Changing a nanobody against Halolamina Pcc1

Target, the Pcc1 subunit of the tRNA-modifying KEOPS complex: MSEATESSHEATLTTTHEDSRAVAAALAPDNTDAMTTSVDGEQVRTTIVREDAGGLAASVDDYLVNLTVADAVCETARDTTQP

Starting nanobody: QVQLVESGGGLVQAGGTLKLSCAASGSIGSILLMAWYRQAPGKQRELVASITRSGRIYYADSVKGRFTISKDNAENTLYLRMNSLKPEDTAVYYCKALVDVDDEFRSYWGQGTQVTVSS

Co-folded model of the target and the binder:
Amino acid sequence: MSEATESSHEATLTTTHEDSRAVAAALAPDNTDAMTTSVDGEQVRTTIVREDAGGLAASVDDYLVNLTVADAVCETARDTTQP
Amino acid sequence: QVQLVESGGGLVQAGGTLKLSCAASGSIGSILLMAWYRQAPGKQRELVASITRSGRIYYADSVKGRFTISKDNAENTLYLRMNSLKPEDTAVYYCKALVDVDDEFRSYWGQGTQVTVSS
């Protein structure tokens, strides 16, 4: 549902990953109700909608930290499982 | 387009301290997060620490309490102060910037700086 309400602010963040499904799965527990994450090929796309710009900025920051950790963990897990 | 240049690596004895710098240039107003990664010989590259534009910080458990990430917004420079260095910290350290480019977020990497910690 993309119907805008008064004072709605939105960001869409698209990143490319070797295993986009694994990254999206790692993000899911950390995503809030304001966040919608989907996978398209090697891309992870997250839309964040908040009622004000400050809340949006804070949510984007939280998401970026979580995304960076998720990407790093998925990369490490693939190497350690092996051959 | 963002260019990242790391510096400050070198040879240091165990227990020592080193401060890495990463100078960012180009379209730096679109940087959303900067991070330090490292890659030891024969190992996968790992995230060491990151900092968002607003100052939210993450550290890997292996460096928490010993390393400090910071940035100088006026100089567009990212730092990593590494205290109590151990031989297992030996690695090439890379700076990464996550940048908003035309509705896509892209990662830009520096070429790395070698840190060698001797026993």

The site combines a helical face (target A57 to T76), nearby loop residue D79 and a strand (T12 to T15). Numbering runs sequentially along each chain, not by an antibody scheme. All structures and binding effects here are computed, not measured. Each trial changes the reference, the best binder so far.

Trial 1. Problem: How do T52Q and F105D affect binding? Solution: Predicted binding weakens. In CDR2, T52 rests against target D61; in CDR3, F105 packs against target L13, T15 and L64 and pairs backbones with T14. The variant has no reliable pose. Aspartate probably suits that greasy patch poorly, though glutamine may share the blame.

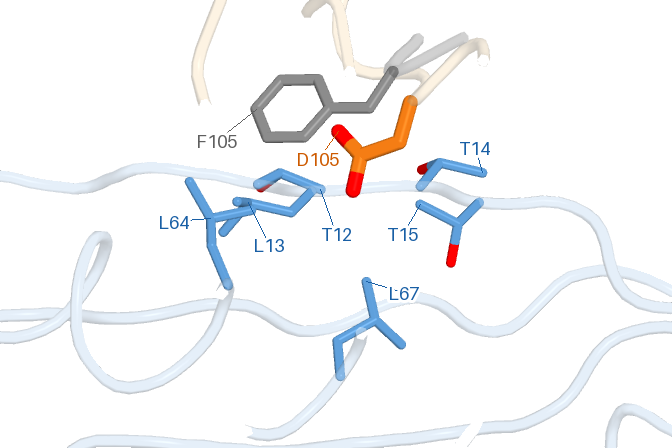
F105D overlaid on the reference pose near target L13, T15 and L64, with the old side chain gray, the new orange and target residues blue. Throughout, dashed lines are the polar contacts of just the one model drawn; the text goes by what most predictions agree on, which may be fewer bonds.

Trial 2. Problem: Do L33R and L98A make the binder stick better? Solution: No, predicted binding worsens. CDR1's L33 covers target L64 and T68, while CDR3's L98 grazes L64. No dependable pose emerges, perhaps because arginine brings charge onto a largely nonpolar surface.

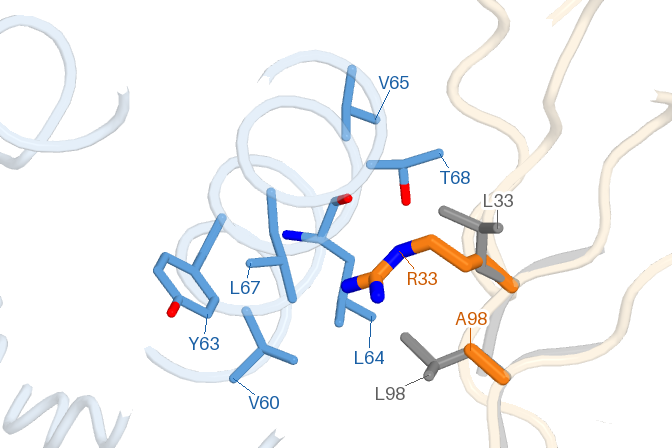
L33R and L98A overlaid on the reference pose near target L64 and T68.

Trial 3. Problem: Only improvements are kept; do T52Y and F105Y qualify? Solution: They do not; expected binding falls, and the placement is uncertain. Tyrosine 52 may crowd target D61, or the added hydroxyl at 105 may sit badly among the target's leucines.

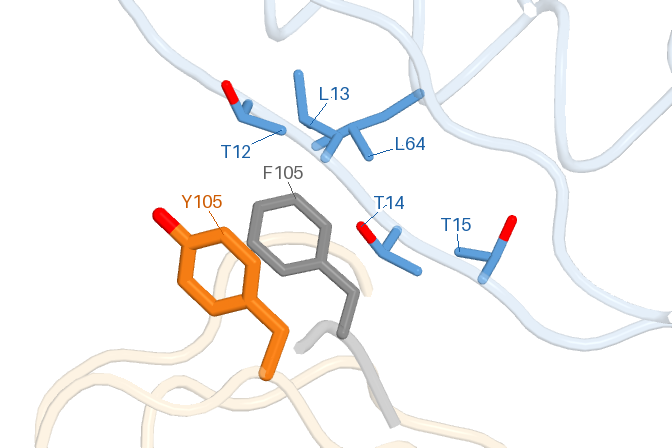
F105Y overlaid on the reference pose near target L13, T15 and L64.

Trial 4. Problem: Identify the impact of L33G, S54H and Y58D. Solution: Modelled binding decreases. In CDR2, S54 hydrogen-bonds to target D61 and Y58 covers target V65 and V69. The variant cannot be placed with confidence. Stripping nonpolar bulk from 33 and 58 is a plausible cause; histidine's own effect is unknown.

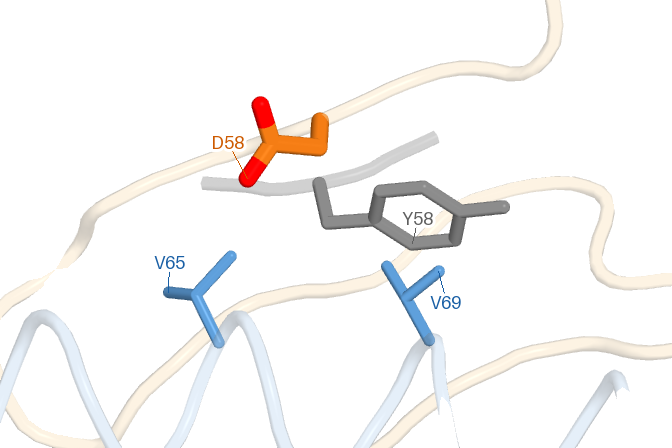
Y58D beside target V65 and V69.

Trial 5. Problem: Do L32Q and L33Y help the binder hold on? Solution: No, computed binding declines, without a trustworthy pose. CDR1's L32 only brushes target L64, so suspicion falls more on tyrosine, which may be too large for L33's place against target L64 and T68.

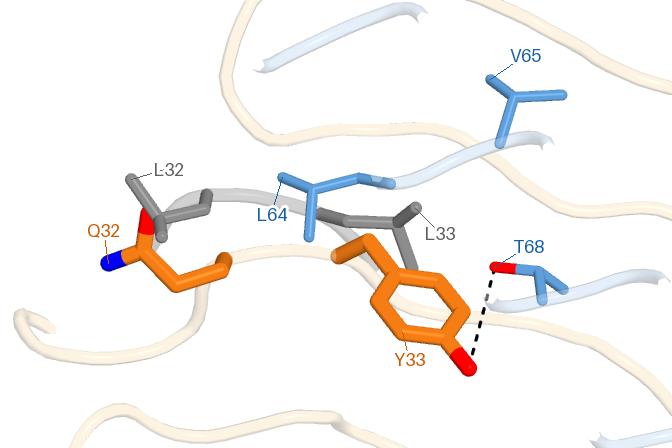
L32Q and L33Y near target L64, V65 and T68.

Trial 6. Problem: Do S54H and R56K earn a place? Solution: They do; predicted binding rises, and this becomes the reference. H54 keeps serine's hydrogen bond to target D61 and adds packing. K56 retains arginine's salt bridge with target D62 and contact with V65, and now packs against D62 too. Binder T52 gains a hydrogen bond to target D61. Closer engagement of this acidic pair probably explains the gain.

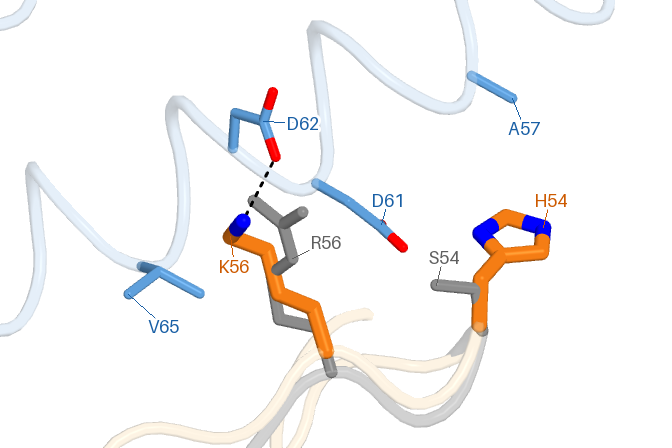
S54H and R56K beside target D61, D62 and V65.

Trial 7. Problem: What do T52Q and D103A do to binding? Solution: Predicted binding drops sharply, and no reliable pose remains. CDR3's D103 only skims target T14, whereas T52 both packs against and hydrogen-bonds to target D61. Glutamine's extra length, present in trial 1 too, is the likelier problem.

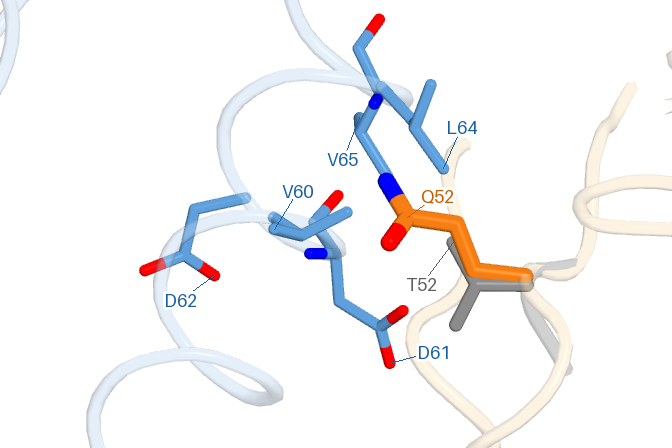
T52Q overlaid on the reference pose near target D61, L64 and V65.

Trial 8. Problem: Do S30T and L32G strengthen binding? Solution: Yes, modelled binding improves, and both carry forward. CDR1 position 30 makes no lasting contact either way, and glycine gives up most of the packing L32 now has on target L64. Binder H54 gains a backbone hydrogen bond to target D61, while binder F105 loses target T15. These contacts do not clearly explain the gain.

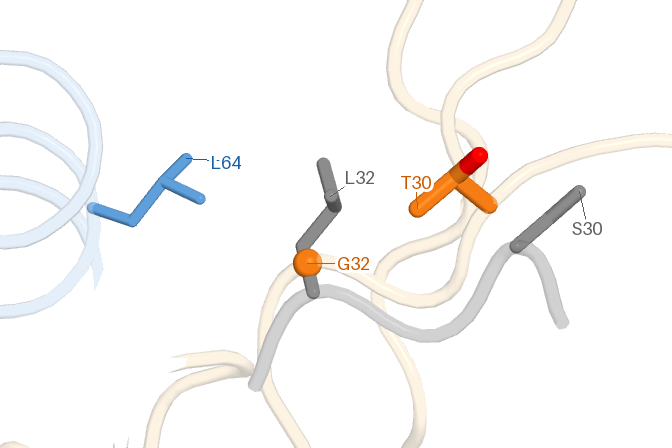
S30T and L32G with target L64.

Trial 9. Problem: Are L33V and L98P worth keeping? Solution: No, expected binding falls steeply. V33 still reaches target L64 and T68, but P98 loses leucine's light contact with both. The pose shifts, separating binder Q44 from target D79 and binder F105 from target L13, and breaking H54's backbone bond to target D61. Proline may distort CDR3, though valine could contribute.

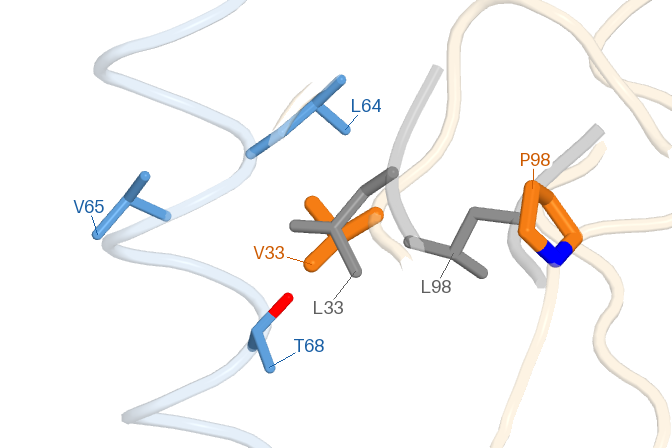
L33V and L98P near target L64, V65 and T68.

Trial 10. Problem: Identify the effect of T52R and Y58N. Solution: Computed binding weakens greatly, leaving no convincing pose. Arginine complements target D61 in charge but may not fit where threonine does, and asparagine probably cannot replace tyrosine's ring against target V69.

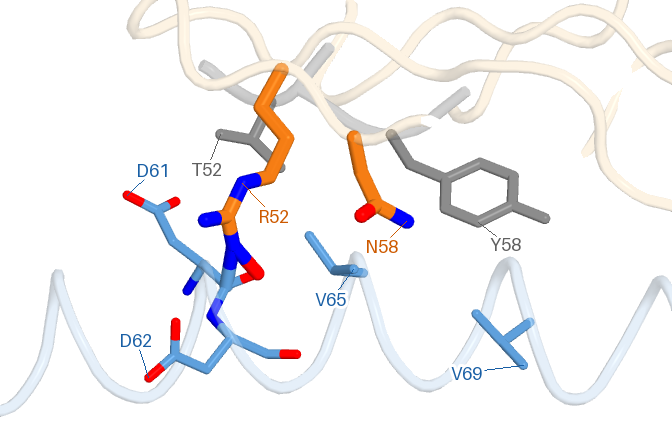
T52R and Y58N near target D61, D62, V65 and V69.

Trial 11. Problem: Do L33W, E104H and F105L tighten the grip? Solution: No, predicted binding is far worse, and the placement is unresolved. In the reference, CDR3's E104 lies against target T14, and F105 against target L13 and L64. Leucine keeps 105 nonpolar, so bulky tryptophan against target L64 and T68 is the stronger suspect.

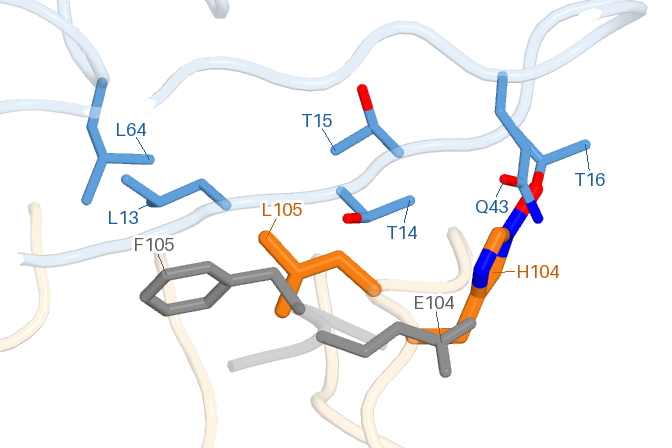
E104H and F105L near target L13, T14, T15 and L64.

Trial 12. Problem: Do D100L and D103E make the cut? Solution: They do; expected binding goes up, giving a new reference. CDR3 position 100 has no stable contact before or after, and E103 merely grazes target T14, with which D103 had come to pair backbones. The contacts leave this gain unexplained.

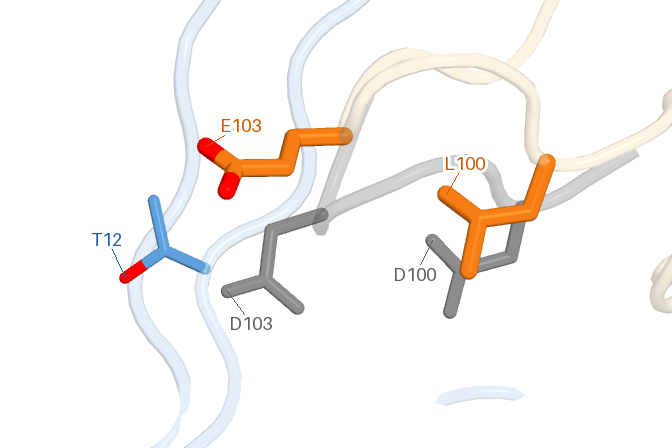
D100L and D103E with target T12.

Trial 13. Problem: How does binding respond to I28G, G32R and F105L? Solution: Predicted binding increases, and all three carry forward. CDR1 position 28 stays clear of the target. Where glycine brushed target L64, R32 packs against it and forms a salt bridge with D61, suiting a spot both greasy and acidic. L105 keeps phenylalanine's contacts and regains target T15. Binder L100 reaches target L13, and binder E103 meets target T12 and pairs backbones with T14, while binder E104 loses target T14 and T16. No single change can claim the credit, but leucine at 105 is evidently tolerated.

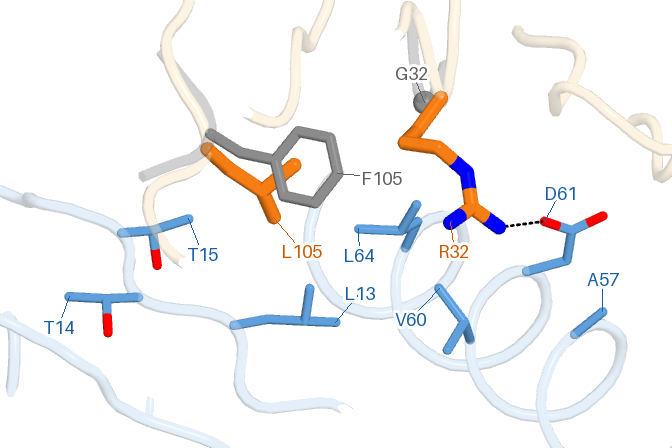
G32R and F105L near target L13, T15, D61 and L64.

Trial 14. Problem: Do Y58R and L105R make a better binder? Solution: No, modelled binding is much weaker, with no credible pose. Both probably put charge where nonpolar packing is needed: 58 against target V69, and 105 against target L13, T15 and L64.

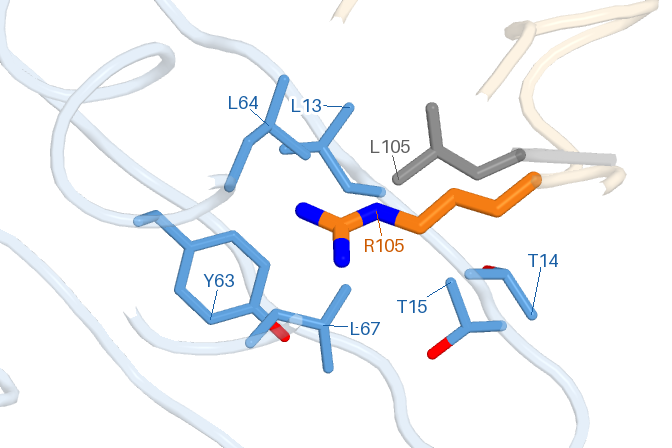
L105R overlaid on the reference pose near target L13, T15 and L64.

Trial 15. Problem: Should L33V and K56E be kept? Solution: No, computed binding goes down. The shorter V33 holds target L64 but loses T68. E56 replaces lysine's salt bridge and packing with a negative charge near target D61 and D62, so repulsion is a likely contributor.

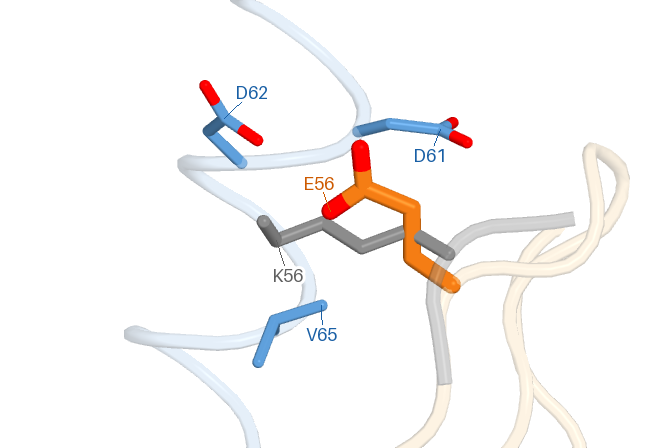
K56E beside target D61, D62 and V65.

Trial 16. Problem: Identify the impact of H54K and E104R. Solution: Predicted binding decreases. K54 keeps the packing and backbone bond with target D61 but loses histidine's other hydrogen bond. R104, like glutamate, only skims target T14, and also brushes target Q43. Binder R45 loses its salt bridge with target E75. Either lost bond could matter.

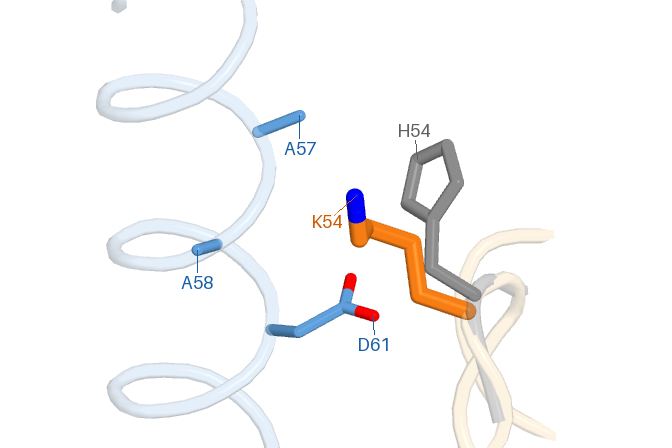
H54K beside target A57, A58 and D61.

The best design comes from trial 13 and is predicted to bind far better than the start, with a confidently modelled interface. It carries I28G, S30T, L32R, S54H, R56K, D100L, D103E and F105L.

Final nanobody: QVQLVESGGGLVQAGGTLKLSCAASGSGGTIRLMAWYRQAPGKQRELVASITRHGKIYYADSVKGRFTISKDNAENTLYLRMNSLKPEDTAVYYCKALVLVDEELRSYWGQGTQVTVSS

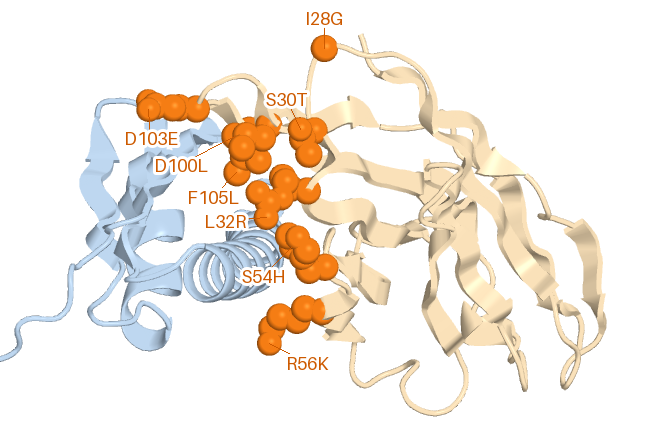
The final complex, with the target pale blue, the binder pale orange and side chains that differ from the start as orange spheres.

What does this target want? Changes always came in groups, so individual preferences are inferences. Around the target's acidic D61 and D62, the predictions favor positive charge at binder 32 and 56, histidine at 54 and compact threonine at 52. They favor nonpolar cover nearby: binder L33 on target L64 and T68, Y58 on target V69, and leucine or phenylalanine at 105 on target L13 and L64. Binder 103 and 105 pair backbones with target T14, with binder L100 against target L13. Unchanged binder residues complete the interface: L47 packs against target T68, V69 and A72, Q44 against target T76 and D79, and R45 and K96 form salt bridges with target E75 and D71, respectively.

The predictions argue against larger residues at binder 52, departing from leucine at 33, charged or small polar residues at 58, charge or a hydroxyl at 105, an acid at 56 and proline at 98.